# Side-chain swaps in a minibinder against a DUF1653 protein

The target was a DUF1653 domain-containing protein from Betaproteobacteria. Its site centred on a sheet carrying Leu52, Ala55, Val66 and Leu77, with Arg56, Glu68 and Arg75 providing charge.

Target sequence: MRYKDGIDLNPQARAGAIPPGPRHLQRPSMTESEALAIASHRHYKGGLYLYLGTARHSETEESMVVYEHLWPHERGLWVRPADMFFGQLPDGAPRFAPLRPAE

Starting binder: SPEDGLVFFFRKADSIKGEGYDFATFRDAIADSLRRNYEAESRENADGSTTFTFRRPGSDERYELTLRPDPKNPRETVLRLRRIQ

The two are predicted to dock like this:
């Protein structure tokens, strides 16, 4: 059963938790170059993201990644299960590929 | 155990994981992101947790994100994210 009063955390149904704002009040995203300067990961569909941290969900006990969408389109905070952030696609490629070396 | 949330992570690169992040570092990263993207306020609670209340400009929908350090596992943070309006 999913939580009715909160943001949808079903990893198989949705990726994002915070809906976009009213269209006429949305700010444009960063440029790609600006986003690349601070991004930690690139999603396999091309978007740029900043990993902010991992926390345990207080109600479901599931490990959740909190991250920021930078580019393209409206920026914002996102939350998803950690295995959906750190996991691999069927071909073995990372769903979110790190952009900076571990070293 | 449900209290070992970091144990569930299989990371390909260790340099950017939540492993090693303390609560204050994570809280501050969240605060910075919320200030960049939302109309946001924060408060520190008596139990050591921090609560952010935020919304997108022009939206009637308000959200509450509470981050709490886990006293048993100080490298872990517990979160609650919910819509409150």
């Amino acid at each position: 059963m999913r939580y009715k009063d909160g943001i949808d955390l079903n990893p198989q149904a949705r990726a994002g938790a915070i809906p976009p704002g009213p269209r006429h009040l949305q700010r444009p995203s960063m440029t790609e170059s600006e986003a690349l300067a601070i991004a930690s990961h690139r999603h396999y569909k091309g978007g740029l993201y900043l990993y902010l941290g991992t926390a345990r969900h207080s109600e479901t006990e599931e490990s959740m990644v909190v991250y920021e969408h930078l580019w393209p389109h409206e920026r914002g905070l996102w939350v998803r299960p950690a295995d959906m952030f750190f996991g691999q696609l069927p071909d073995g490629a990372p769903r979110f590929a790190p952009l900076r070396p571990a070293e | 155990s449900p209290e070992d949330g970091l144990v569930f992570f299989f990371r390909k690169a260790d340099s950017i994981k939540g492993e090693g992040y303390d609560f204050a570092t994570f809280r501050d990263a969240i605060a910075d992101s919320l200030r960049r993207n939302y109309e946001a306020e924060s408060r520190e609670n008596a139990d050591g947790s921090t609560t952010f209340t935020f919304r997108r400009p022009g939206s009637d929908e308000r959200y509450e994100l509470t981050l709490r350090p886990d006293p048993k596992n100080p490298r872990e943070t517990v979160l609650r994210l919910r819509r409150i309006q």

The 85-residue binder laid its helix across this sheet and paired its fourth strand with the target's backbone. All structures and outcomes here were computed, not measured, and real binding may differ.

Each mutant was built on, and compared with, the best design so far, called the current lead. Residues are the binder's unless assigned to the target.

## 1. I30V + E41T + S42A

Ile30, in the helix, packed against target Leu52 and Val66, while strand residues Glu41 and Ser42 had no steady contacts. Predicted binding was stronger, and this mutant became the current lead. The pose shifted: the smaller Val30 kept only target Leu52, and Phe9 reached target Pro98. The gain could not be assigned to one swap.

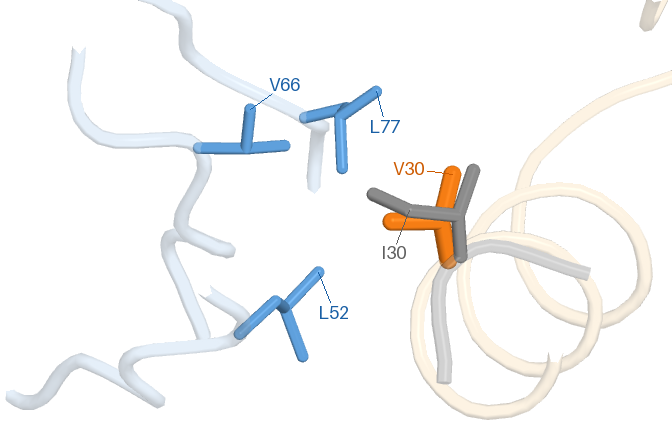
I30V beside target Leu52, Val66 and Leu77, with the old side chain gray, the new one orange and target residues blue. In every panel, a dashed line is a polar contact in that particular model; some don't hold up in repeat predictions, and the text doesn't count them.

## 2. F8D + T77I + V78D

Loop residue Phe8 touched target Glu103. In the fourth strand, Thr77 packed on target Ala55 and paired with target Arg56's backbone, and Val78 touched target Ser58. Predicted affinity decreased sharply. The binder docked differently, and all three positions lost their contacts. Aspartate, a poor strand former, may have undermined the pairing.

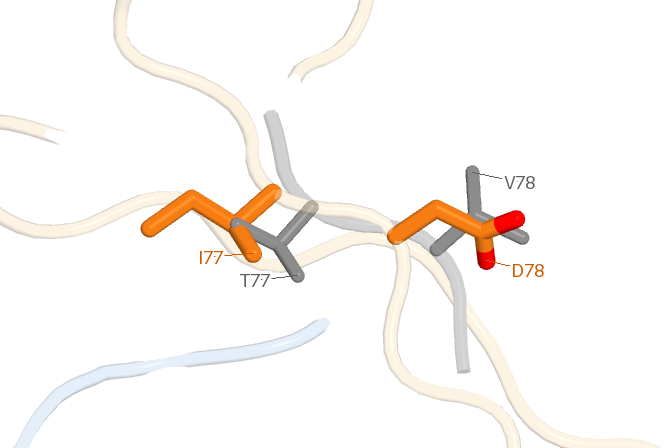
T77I + V78D, with the old binder overlaid on the new pose and no target residue near enough to draw.

## 3. F8M + Y38R

Phe8 lay against target Glu103. Tyr38, just past the helix, packed on target Gly76 and Leu77 and hydrogen-bonded to the latter's backbone. Predicted binding was much weaker. In a different pose, Met8 had no steady partner and Arg38 sat near target Arg23. Lost aromatic packing and charge repulsion were both plausible causes.

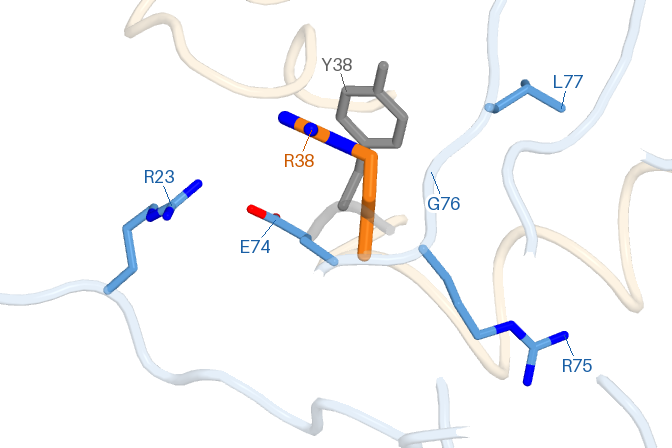
Y38R with target Arg23, Arg75, Gly76 and Leu77, the old binder overlaid on the new pose.

## 4. R36K + Y38F

Helix residue Arg36 formed a salt bridge with target Glu68 and a backbone hydrogen bond with target Arg27; Tyr38 bonded to target Leu77. Predicted affinity fell steeply, and no reliable complex emerged. Lysine offers fewer hydrogen bonds than arginine and phenylalanine lacks the hydroxyl, so either conservative swap could have mattered.

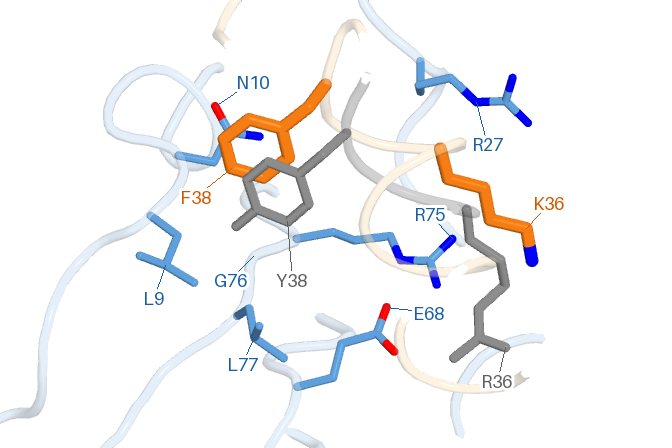
R36K + Y38F near target Arg27, Glu68, Arg75 and Leu77.

## 5. R56I + G58W

Loop residue Arg56 salt-bridged target Glu74, bonded to target Arg75's backbone and packed on target Pro20 and Gly21. Gly58 grazed target Pro22 and Leu25. The mutant's predicted binding was far weaker. In a new pose, Trp58 covered target Pro19 through Gly21, while Ile56 only brushed target Ile18. The added packing apparently could not replace arginine's polar bonds.

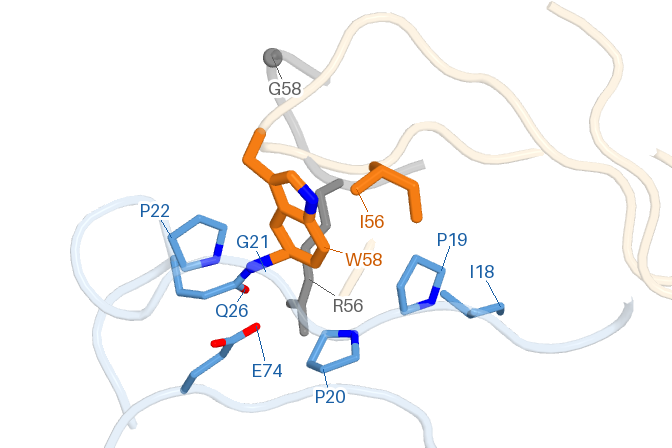
R56I + G58W with target Ile18 through Pro22 and Glu74.

## 6. F9Y + F54M + D70K + L79I

Phe9 touched target Pro98, Phe54 packed on target Ile18, and Asp70 salt-bridged target Arg56. Strand residue Leu79 packed on target Ala55, His57, Met64 and Val79 while pairing with the target's backbone. Predicted affinity dropped greatly, leaving no dependable pose. Placing lysine opposite an arginine was one likely cost, and altering Leu79's shape another.

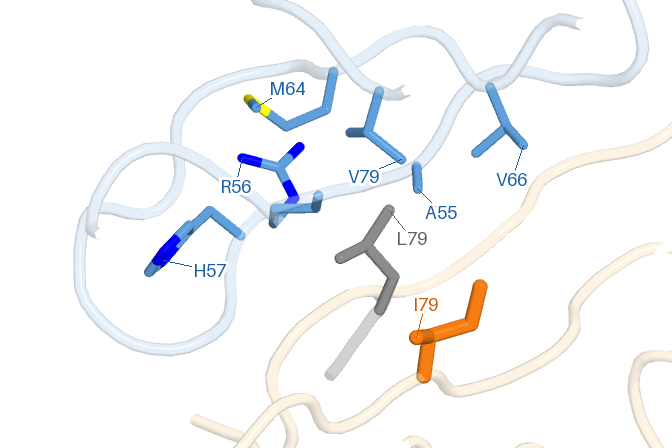
L79I among target Ala55, His57, Met64 and Val79.

## 7. K17E + L34D + L65V + V78Y

Lys17 had no steady partner. Helix residue Leu34 packed on target Leu77, which Leu65 grazed, and Val78 touched target Ser58. Binding was predicted to be much weaker, and the placement became uncertain. Burying aspartate against a leucine would be costly, though the other swaps may have contributed.

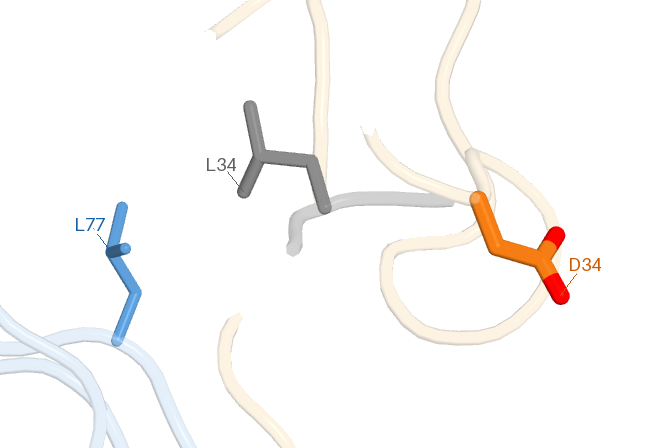
L34D beside target Leu77, with the mutant overlaid on the earlier pose.

## 8. F8V + Y38F + E61D + T77S

Phe8, Tyr38 and Thr77 contacted target Glu103, Leu77 and Ala55, respectively, and Glu61 skimmed target Pro19. A large decrease in predicted affinity followed. In the shifted pose, Val8 and Asp61 had no steady contacts, Phe38 packed on target Leu77 without the hydrogen bond, and Ser77 lost its backbone pairing. Several anchors seemed to loosen together.

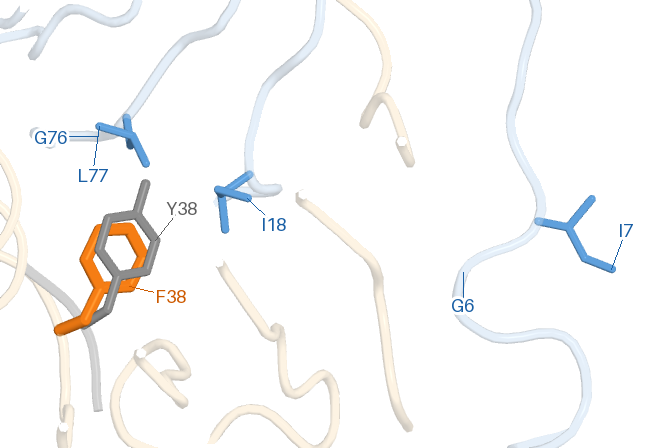
Y38F near target Ile7, Ile18, Gly76 and Leu77.

## 9. F54L + E76Y

Phe54, in the second strand, rested on target Ile18, and loop residue Glu76 salt-bridged target Arg56. Predicted binding weakened greatly. The binder sat differently, with Leu54 just reaching target Leu9 and Tyr76 finding no steady partner. Losing an aromatic contact and a complementary charge together probably explained the decline.

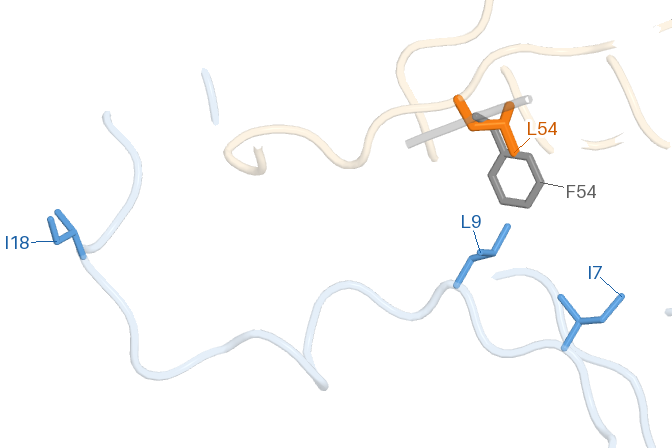
F54L with target Ile7, Leu9 and Ile18.

## 10. Y21R + V78I

Loop residue Tyr21 had no steady contact in the current lead, and Val78 packed on target Ser58. Predicted affinity increased, so both swaps were carried forward. Arg21 also lacked a steady partner, but Ile78 reached target Arg56 as well as Ser58. A larger, strand-favoring side chain may have helped, although the pose shifted and Phe9, Asn37 and Phe54 each lost an interaction.

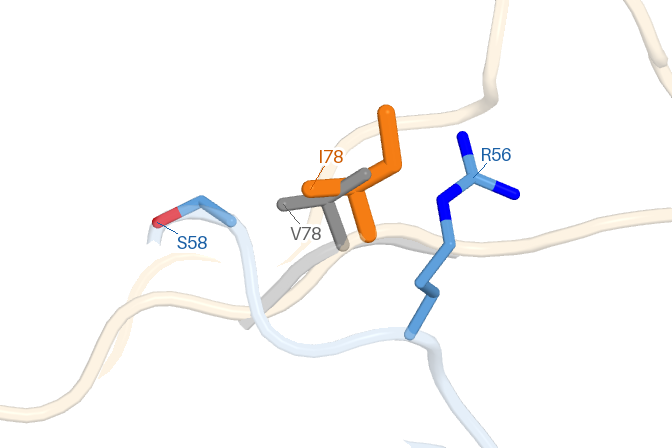
V78I beside target Arg56 and Ser58.

## 11. F10S + Y38F + T77F

Phe10 made no steady contact, Tyr38 bonded to target Leu77, and Thr77 sat against target Ala55 in the paired strand. Predicted binding was far weaker, with no trustworthy pose. Removing the tyrosine hydroxyl or reshaping position 77 may each have disturbed an anchor.

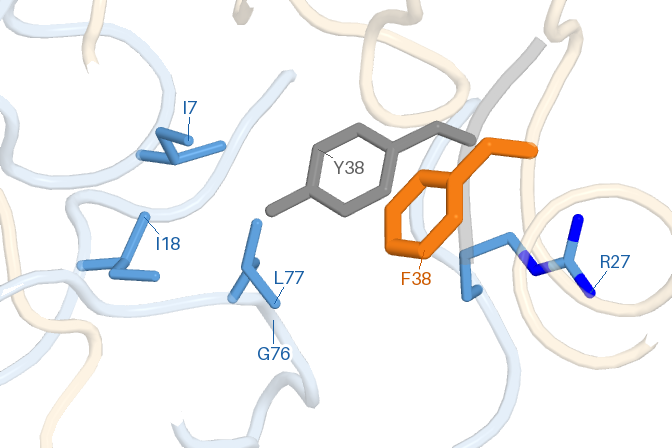
Y38F near target Gly76 and Leu77, with the mutant overlaid on the earlier pose.

## 12. L6V + E19I + N37E + T77E

Leu6 had no steady partner, Glu19 grazed target Tyr51, and Thr77 paired with target Arg56. Helix residue Asn37 hydrogen-bonded to target Glu68 and packed on target Arg75. Predicted affinity decreased heavily, and the binder could not be placed reliably. Glu37 would probably repel the target glutamate to which asparagine had donated a hydrogen bond.

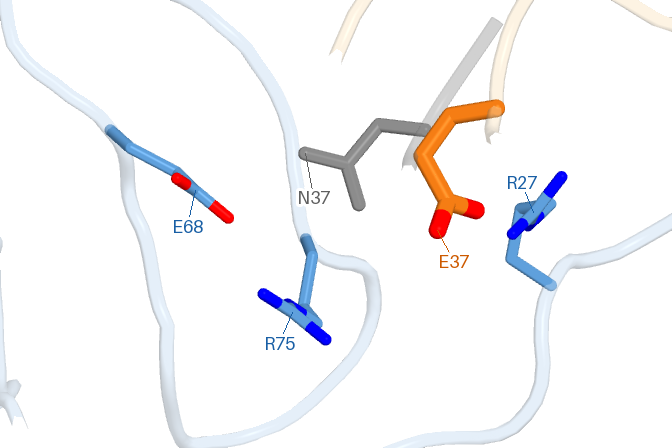
N37E near target Arg27, Glu68 and Arg75, with the mutant overlaid on the earlier pose.

## 13. A13S + D14L + F26L + Y38F

Ala13 and Asp14 lacked steady contacts. Helix residue Phe26 covered target Leu52 through Ala55 and Val66, and Tyr38 held target Leu77. Predicted binding was weaker. In the shifted pose, Leu26 retained only target Leu52 and Gly53, Phe38 left target Leu77, and Asn37 lost its bond to target Glu68. Leucine probably matched the flat patch less well than phenylalanine.

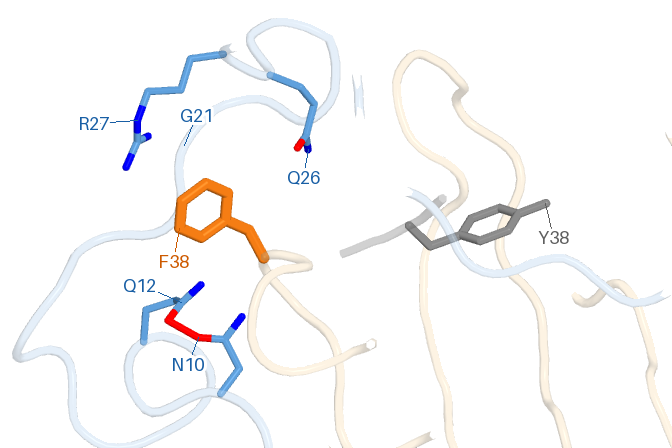
Y38F with target Asn10, Gln12, Gln26 and Arg27, the old binder overlaid on the new pose.

## 14. F26Y + P57Q + E61I + L65I

Phe26 spanned the patch around target Gly53. Pro57 grazed target Leu25 and Arg27, Leu65 grazed target Leu77, and Glu61 had no steady partner. This combination greatly decreased predicted affinity. Like leucine, Tyr26 kept only target Leu52 and Gly53, and the shifted pose pulled Leu79 off target Ala55 and His57. The patch seemed to suit an unsubstituted ring.

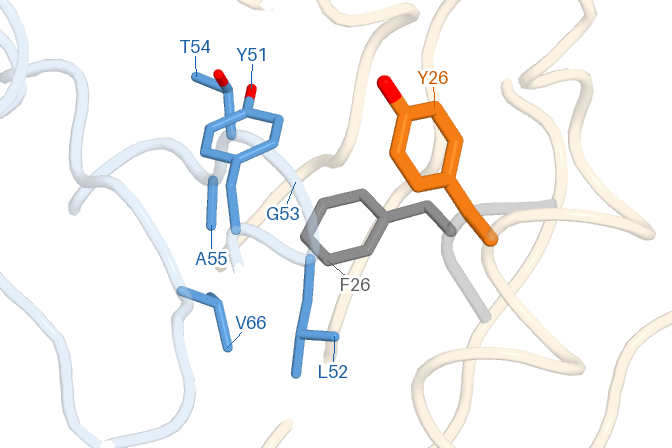
F26Y over target Leu52 through Ala55 and Val66.

## 15. V7P + S15H + K17P + E61S

Of these loop residues, only Lys17 touched the target, lightly, at Tyr51. Stronger predicted binding made this mutant the current lead. As the pose shifted, Pro17 and Ala13 packed on target Phe86, Ile16 reached target Ala82, and Asn37 regained its bond to target Arg75. Proline may have steadied the loop against this nonpolar helix surface, but no swap was tested alone.

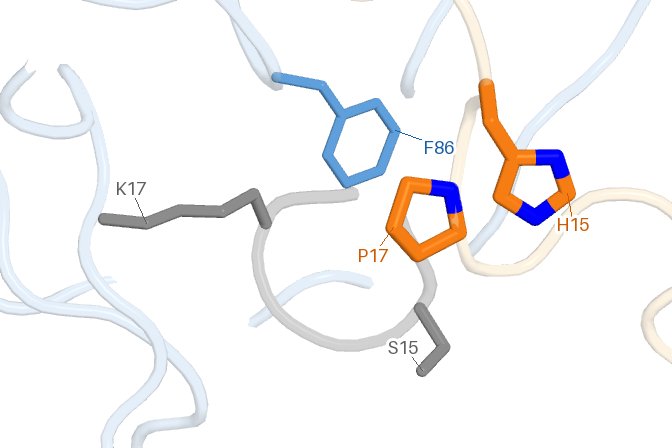
K17P and S15H with target Phe86, the old binder overlaid on the new pose.

## 16. D60E + L79H

Asp60 had no steady contact, while Leu79 packed on target Ala55, His57 and Met64 within the strand pairing. Predicted binding became much weaker. His79 kept those contacts and added hydrogen bonds to the target's backbone, but the pose shifted, and Ile16, Pro17 and Leu81 lost their packing. Local gains apparently came at the expense of the overall fit.

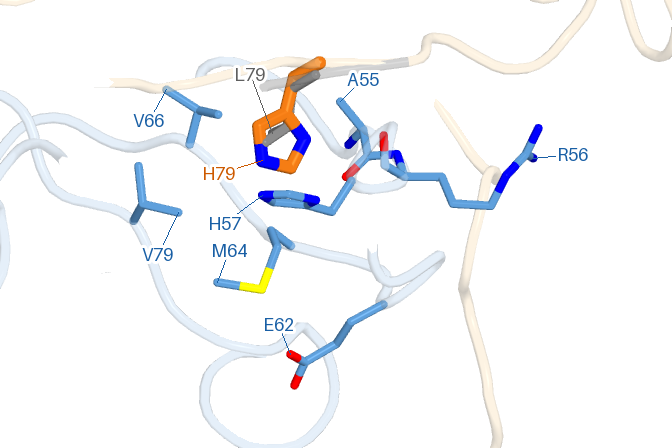
L79H among target Ala55, Arg56, His57 and Met64.

## 17. G18F + R36K + L79E

Gly18 had no steady partner, Arg36 salt-bridged target Glu68, and Leu79 nestled beside target Ala55 and Met64. Predicted affinity fell drastically, and no credible pose remained. A charge in leucine's largely nonpolar niche was a likely penalty, although the other swaps could also have contributed.

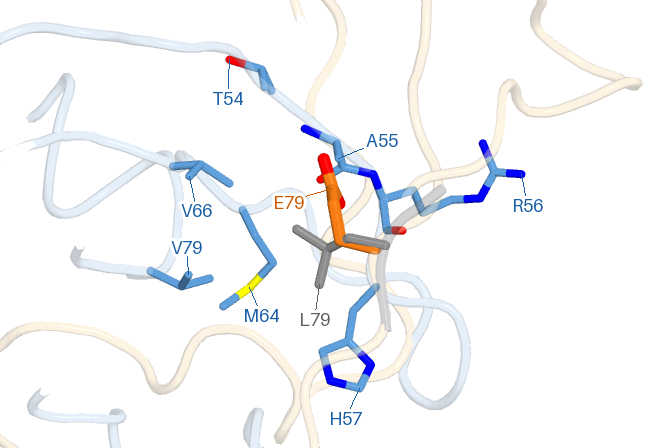
L79E near target Ala55, His57 and Met64, with the mutant overlaid on the earlier pose.

## The resulting design

Mutant 15 was the best overall, combining its swaps with those of mutants 1 and 10. Its predicted binding was far stronger than the starting binder's, and its interface was modelled with confidence.

Final sequence: SPEDGLPFFFRKADHIPGEGRDFATFRDAVADSLRRNYEATARENADGSTTFTFRRPGSDSRYELTLRPDPKNPRETILRLRRIQ

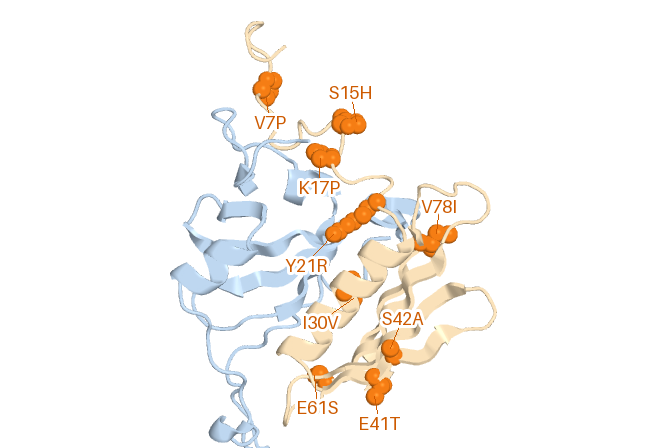
The final complex, with the target pale blue, the binder pale orange and side chains that differ from the start as orange spheres.

## What this target wants

The predictions favored a strand paired with target Arg56 and Ser58, carrying Thr77, a branched nonpolar residue at 78 and Leu79. Acidic Asp70 and Glu76 complemented the target's arginine.

In the helix, they favored Phe26 over target Leu52 through Ala55, nonpolar residues at 30 and 34, and Arg36 and Asn37 facing target Glu68. Just beyond, Tyr38 supplied both a ring and a hydroxyl for target Leu77. Phe54 packed on a target loop, the binder's Arg56 bonded to target Arg75's backbone, and nonpolar residues at 13, 16 and 17 extended the interface to target Ala82 and Phe86.

The predictions argued against charges at nonpolar contacts, like charges opposite target Arg56 or Glu68, and even conservative swaps at 26, 36, 38, 77 and 79. Because swaps always came in groups, these preferences remained inferences.